Minibinder swaps against a Bacillota cyclic AMP receptor protein

A phenylalanine on a strand was the most distinctive residue of the chosen site on the Bacillota cyclic AMP receptor protein. Around it lay valines, a histidine and several acidic and amide side chains. All structures were predicted, and effects on binding were computed rather than measured.

Target sequence, possibly one domain of the protein: MFIQELSPWIGEEAECWARLLDGKTARLWRRNQVLFHQGDEARYVYVVKSGRVCVTSFQQDGTERQLMIAERGAMFGEEFCLARMPCLTSAVAIVDSRVYALPFPWVEERMDRDPALCRQIMTSVSRKNLVLLHQVMEYSSADAFQRIAQVLVNLSRRYGQAGELGERIGIRFTQQDVANLIHVSRVTVSNVMNALTRQGIVERRDGAFWIRKPELLAGIAQGSAPDLRRHSHVSL

Starting binder, 71 residues: SFEIYRELFDRFYQLHRRHSRGENKKEIREELKKLLKEAEKELAIAEARGSKKAENFAFLVRLIRYLLKKV

The two are predicted to dock like this:
């Protein structure tokens, strides 16, 4: 399984949950509203209709780690309900998002009488497990340069638009968001981004990020490009 | 006290997000101090009652203190 195929952005095809969602109405969560907090009782299974929800966790030392980004068709929160555990993560709308909040007893009853639905839920849990497994493997084998490059490649694949300077990333993200996603300091992200800018690989112009050399960036993410640390001062 | 935990954690998370965006440090620090006092009060109540929610409040107190050190 190639590193680029298991990204932290999760989602499904539009009609994936149609039988489960029949007669249900999605609720609006505005940007920065929290769907559930770490430590909450797990009562609901969530499915994203539109928007973007960040699944995140605070560590014992107070640092935040962003684990996954749930987009249209993603199911989340079911793992705590199924395991009968408190929420081990928080879920936060990072843009205005419409999300179904399904009481777990409702979901569980339908799983009992619909084996195809049960398999769909198991598949969703399994895919998320593989994303997390891949992150563990990548963290132990890839340096910060590679991991930051991979985040930018993922952003380009999902939100990139071809243009004058290369690929324009069409959503807003911050260096702190990247730092949280791959569990490095914001200073490290800033240093890597500066190095990529000095090499002409990325550029910030008119408030947007451009990937000017997408093939070279992909090579850095895969560990096949020259080590840029020799040409810039990057703390790891 | 479950609803109180959720309210206090939400306030913590909003302050954490404001800090991440580089918003007014002085205002954030003042609000965190108020929040810490409220969370410590709820922790003491939960401990006195032997409530399982004490672990939740203790965790939240640690998060607030950690953020205060950074702000």
């Amino acid at each position: 399984m190639f590193i680029q195929e298991l990204s932290p952005w999760i989602g499904e095809e539009a009609e994936c949950w149609a039988r489960l969602l029949d007669g249900k109405t999605a609720r609006l969560w505005r940007r920065n509203q929290v769907l559930f907090h770490q430590g909450d009782e797990a009562r609901y299974v969530y499915v994203v209709k539109s928007g973007r929800v960040c699944v995140t966790s605070f560590q014992q030392d107070g640092t935040e780690r962003q684990l996954m980004i749930a987009e249209r068709g993603a199911m989340f929160g079911e793992e705590f309900c199924l395991a009968r555990m408190p929420c081990l993560t928080s879920a936060v709308a990072i843009v205005d998002s419409r999300v179904y909040a399904l009481p777990f007893p409702w979901v569980e009853e339908r799983m009992d009488r619909d084996p195809a639905l049960c398999r769909q839920i198991m598949t969703s849990v399994s895919r998320k497990n593989l994303v997390l497994l891949h992150q563990v493997m990548e963290y132990s084998s890839a340096d910060a340069f590679q991991r930051i490059a991979q985040v930018l490649v993922n952003l380009s694949r999902r939100y990139g638009q071809a243009g004058e300077l290369g690929e324009r990333i069409g959503i807003r993200f911050t260096q702190q968001d990247v730092a949280n996603l791959i569990h490095v300091s914001r200073v490290t992200v800033s240093n890597v981004m500066n190095a990529l800018t000095r090499q002409g690989i990325v550029e910030r112009r008119d408030g947007a990020f451009w990937i000017r050399k997408p093939e070279l960036l992909a090579g850095i993410a895969q560990g096949s490009a020259p080590d840029l640390r020799r040409h810039s001062h990057v703390s790891l | 006290s479950f609803e109180i935990y959720r309210e206090l954690f939400d306030r913590f998370y909003q302050l954490h997000r404001r800090h991440s965006r580089g918003e007014n440090k002085k205002e954030i620090r003042e609000e965190l101090k108020k929040l810490l006092k409220e969370a410590e009060k709820e922790l003491a109540i939960a401990e006195a009652r032997g409530s399982k929610k004490a672990e939740n409040f203790a965790f939240l107190v640690r998060l607030i203190r950690y953020l205060l050190k950074k702000v």

The binder met that phenylalanine, target F58, with its first and third helices. Target E64 and V92 also lay on strands, while N32, V34, H37 to D40, Q60 and D61 lay in loops. Every swap below was in the binder, and each mutant was made from and compared with the parent, meaning the best design up to that point.

Y66A removed a third-helix ring that rested against target D61, G62 and T63. Computed binding held level, and the parent stayed. The alanine only grazed target D61 and G62, while binder F59 picked up contact with target Q60. The tyrosine's packing seemed dispensable.

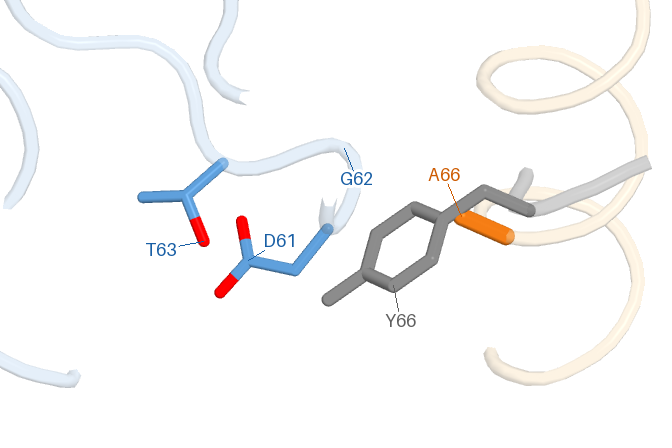
Y66A beside target D61, G62 and T63, with the old side chain in gray, the new one in orange and target residues in blue. Only one of the repeated predictions is pictured each time, with dashes for its possible hydrogen bonds; the text goes by what most predictions agree on, which may be fewer bonds.

R6Q replaced a first-helix arginine that formed a salt bridge with target D40. Again computed binding barely moved, and the swap was set aside. The glutamine hydrogen-bonded to target D40, and binder N56 gained a hydrogen bond to the backbone of target G39. A neutral donor apparently served about as well as a charged one.

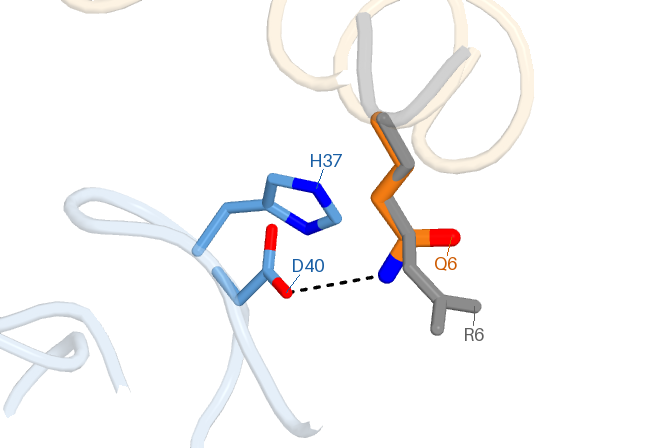
R6Q with target H37 and D40.

D10T+Y13F altered two first-helix residues: the aspartate lay against target H37, and the tyrosine covered target F58 and V92 while hydrogen-bonding to E64. The pair left computed binding about where it was and was not kept. The threonine hydrogen-bonded to target H37, and the phenylalanine sat among target V34, H37, F58 and V92. Binder R17 formed a salt bridge with target E64, perhaps making up for the missing hydroxyl.

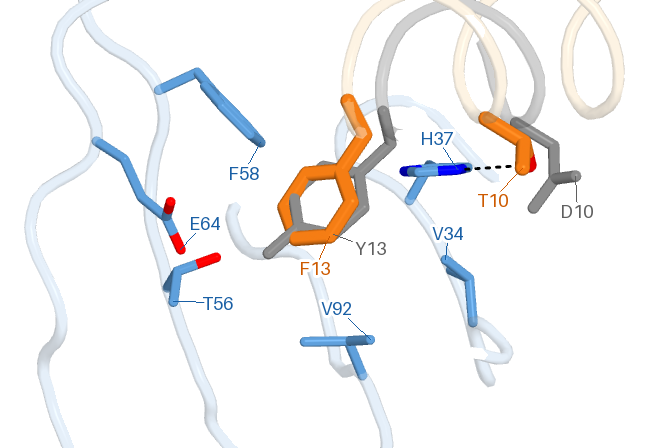
D10T+Y13F with target V34, H37, F58, E64 and V92.

F2Y+Y13W+Q14D+L63K involved both contacting helices. Binder F2 had no steady partner, Y13 and L63 both leaned on target F58, and Q14 hydrogen-bonded to the backbone of target N32. Computed binding went down sharply, and the mutant was dropped. No reliable placement emerged. A lysine in the hydrophobic cluster or an oversized ring at position 13 could have been responsible, but no swap was isolated.

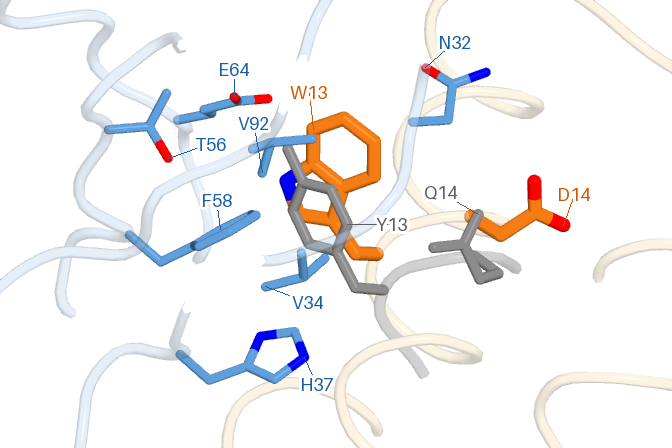
Y13W and Q14D with target N32, V34, H37, F58, E64 and V92.

R6Q+E7D+F12W changed the arginine paired with target D40, a glutamate with no lasting target contact, and a ring lying on target F58. This time computed binding went up, and the mutant became the parent. W12 stayed on target F58, and Q6 touched target H37 and hydrogen-bonded to D40. Binder D10 and N56 gained hydrogen bonds to target H37 and G39 respectively, while Y13 reached target N32 and lost its bond to E64. Since R6Q alone had been neutral and D7 stayed clear of the target, the broader tryptophan ring was a plausible but unproven cause.

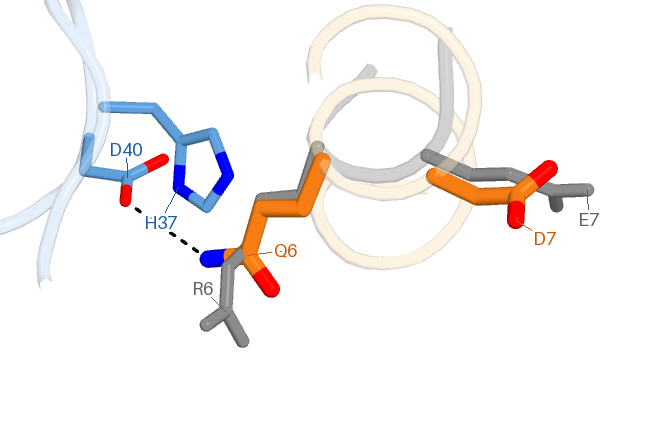
R6Q and E7D near target H37 and D40.

Y13R+N56R+Y66S replaced the ring set among target N32, V34, F58 and V92, the asparagine bonded to target G39, and the ring over target D61 and G62. A large fall in computed binding followed, so the parent stood. The complex could not be modelled with confidence. Losing Y66 had been tolerated before, which cast more suspicion on the arginines, particularly the one facing a largely nonpolar patch from position 13.

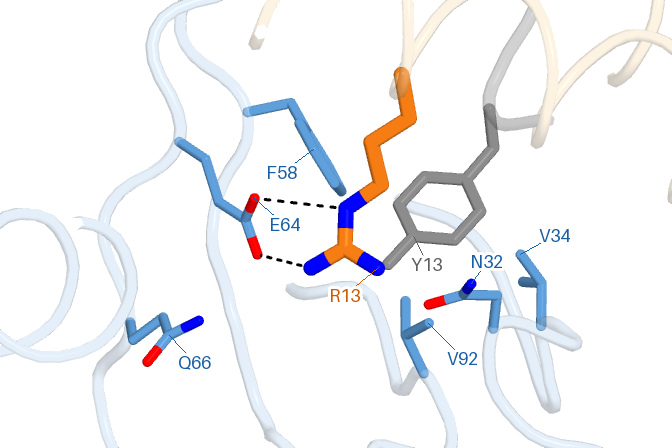
Y13R with target N32, V34, F58, E64 and V92.

Q6P+Y13P+H16R+R62A took out the glutamine bonded to target D40, the tyrosine on target F58 and V92, a histidine bonded to target E64, and an arginine that brushed target Q60. Computed binding went far down, and none of the swaps was retained. The binder's position was uncertain. Proline cannot donate a helical backbone hydrogen bond, so two of them probably disrupted the first helix, obscuring any effect of the other swaps.

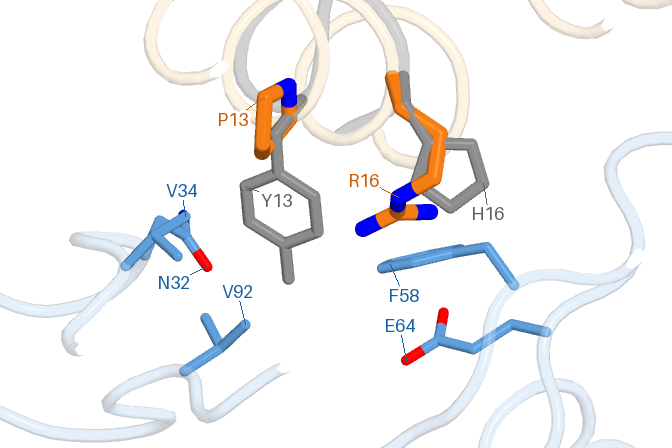
Y13P and H16R laid onto the parent's pose, with target N32, V34, F58, E64 and V92.

R17V shortened a first-helix side chain that made only glancing contact with target N32 and E64. Computed binding went up, making this the new parent. The valine settled against target N32. A compact side chain likely suited that spot better than a long, flexible one with no firm partner in the parent.

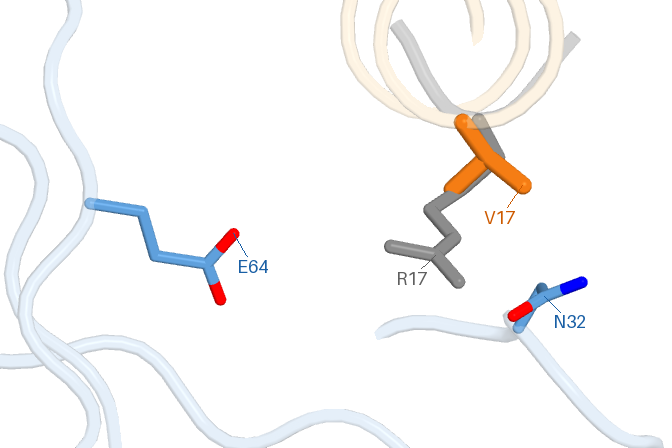
R17V with target N32 and E64.

Y5F+L63F+Y66F put phenylalanine in place of the tyrosine bonded to the backbone of target Q38, the leucine on target F58, and the tyrosine over target D61 and G62. The mutant was discarded after computed binding dropped steeply. It had no dependable pose. F5 lacked the hydroxyl for the backbone bond, and F63 may have crowded the cluster, though the three effects could not be separated.

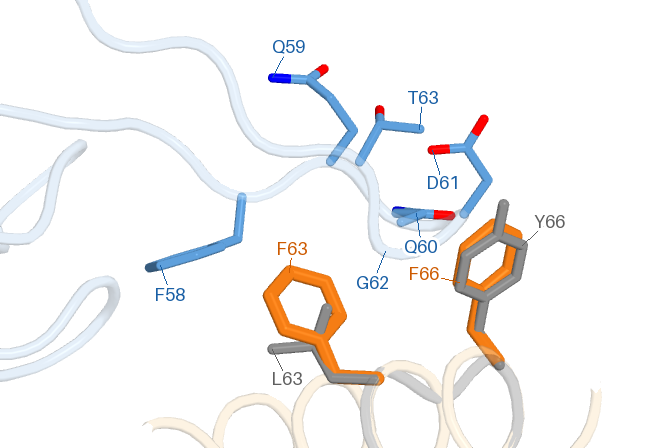
L63F and Y66F laid onto the parent's pose, with target F58 through T63.

Y5K+Q6D+L63V changed the residues that bonded to target Q38 and D40, along with the leucine on target F58. Computed binding went down a long way, leaving the parent in place. The prediction settled on no clear arrangement. An aspartate would be expected to repel target D40, lysine lacks the tyrosine's rigid shape, and valine has less reach than leucine, so any of them might have contributed.

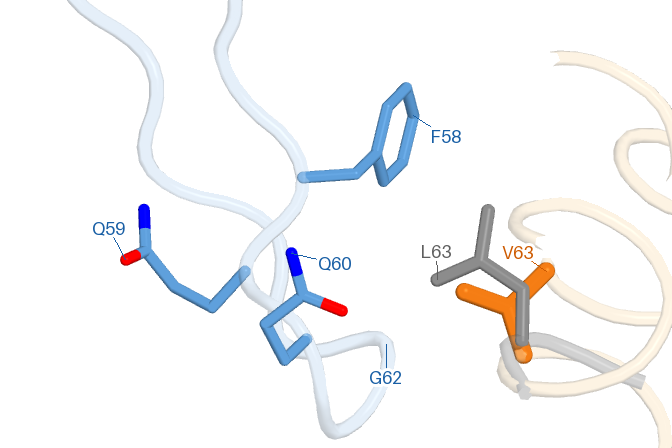
L63V with target F58, Q59, Q60 and G62.

Y13F+R62L+Y66F swapped the tyrosine among target N32, V34, F58 and V92, the arginine skimming target Q60, and the tyrosine on target D61 and G62. Conservative as the ring changes were, computed binding fell heavily and the mutant was dropped. No trustworthy contacts were available to explain it. Y13F had been tolerated alongside D10T in the starting design, so the cause may have been the third-helix swaps or the changed background.

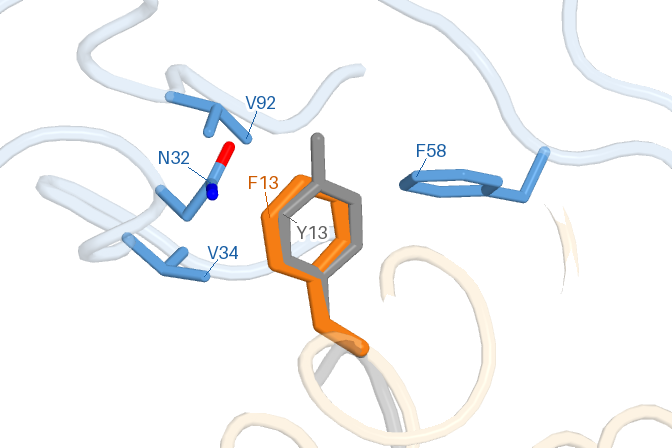
Y13F laid onto the parent's pose, with target N32, V34, F58 and V92.

H16R+Y66A replaced the histidine hydrogen-bonded to target E64 and the ring on target D61 and G62. Up went computed binding, and both swaps passed into the parent. R16 lay along target F58 and formed a salt bridge with E64, while A66 still touched target D61. Arginine can pack against a ring and pair with an acid at once. With Y66A neutral in the starting design, H16R was the likelier source of the gain, although it was not tested alone.

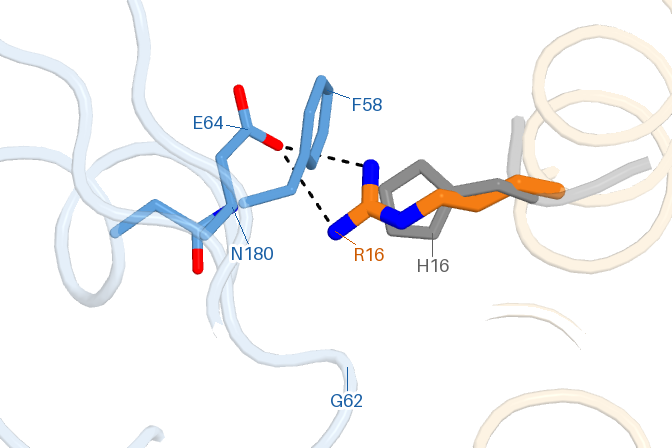
H16R with target F58, G62 and E64.

D10E lengthened, by a single methylene, the aspartate that touched and hydrogen-bonded to target H37. Computed binding went down sharply, and D10 was kept. The glutamate lay against target V34 and no longer engaged H37. Reach seemed to matter more than charge here, since the short, neutral threonine tried earlier had also bonded to that histidine.

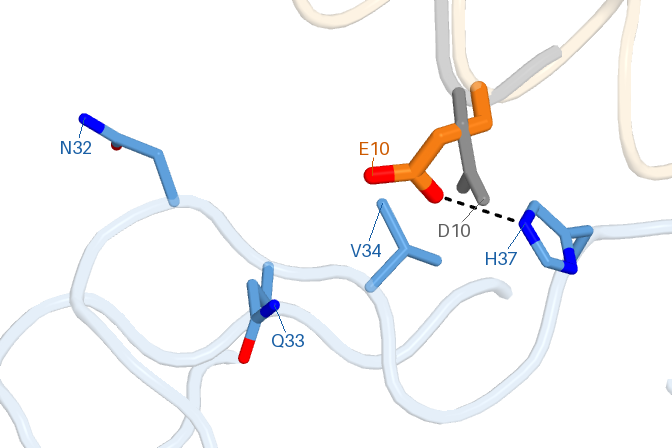
D10E with target N32, Q33, V34 and H37.

S20K+K26E+K53M+R62A changed a residue in each helix that had no steady target contact, plus the arginine then resting on target Q60. With these four, computed binding went up, and the mutant took over as parent. A62 kept the contact with target Q60, K20 barely reached target E64, and E26 and M53 remained off the interface. The contacts did not account for the gain.

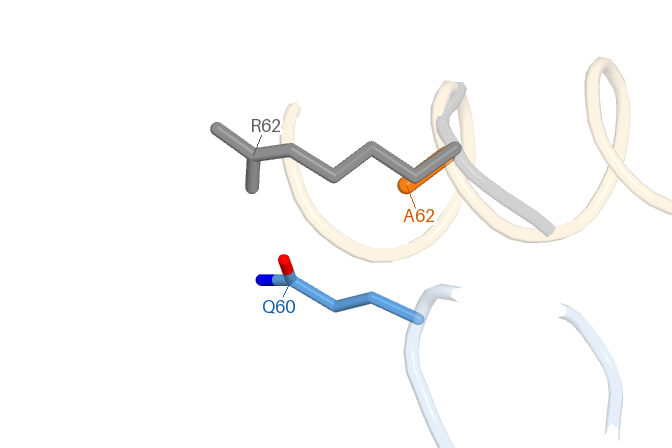
R62A beside target Q60.

Y5H exchanged the tyrosine hydrogen-bonded to the backbone of target Q38 for a smaller polar ring. Computed binding went down, and the tyrosine stayed. The histidine only brushed target Q38 and D40, although binder F59 gained contact with target Q59. It was probably too short to reach the backbone as the tyrosine hydroxyl had.

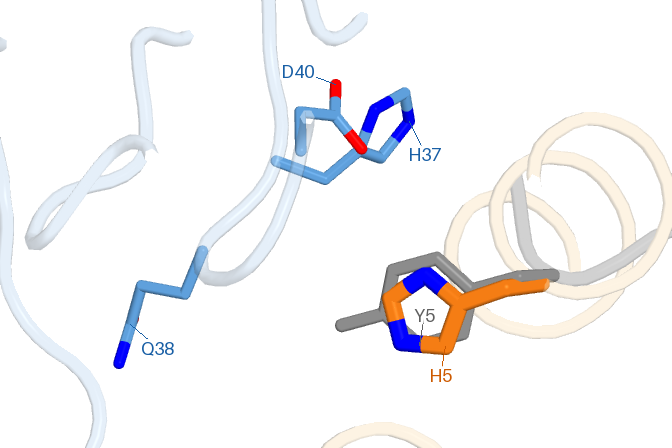
Y5H with target H37, Q38 and D40.

The best design overall carried R6Q+E7D+F12W+H16R+R17V+S20K+K26E+K53M+R62A+Y66A. Its computed binding was far above that of the starting binder, and its interface was predicted with confidence.

Final binder: SFEIYQDLFDRWYQLRVRHKRGENKEEIREELKKLLKEAEKELAIAEARGSKMAENFAFLVALIRALLKKV

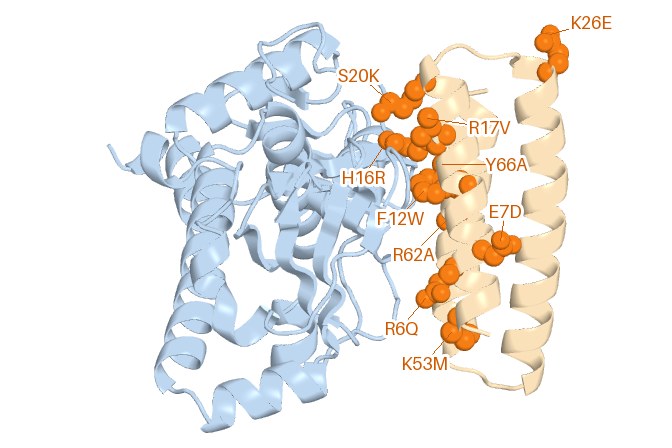
The final complex, with the target in pale blue, the binder in pale orange and side chains that differ from the start as orange spheres.

The predictions favored a binder that surrounded target F58 with aromatic and aliphatic side chains, here F9, W12, Y13, F59 and L63, with Y13 also covering target V34 and V92. Around that cluster they favored polar groups of the proper reach: tyrosine at binder position 5 for the target Q38 backbone, a donor at 6 for target D40, a short hydrogen-bonding residue at 10 for target H37, and arginine at 16 for target E64. Binder Q14 and N56 added backbone bonds to target N32 and G39. A compact valine suited position 17, and alanine sufficed at 62 and 66.

The clearest swaps to avoid were D10E and Y5H, each of which lowered computed binding on its own. Prolines in the first helix, charges at 13 or 63, and an acid facing target D40 also looked unfavorable, though that evidence came only from combined swaps.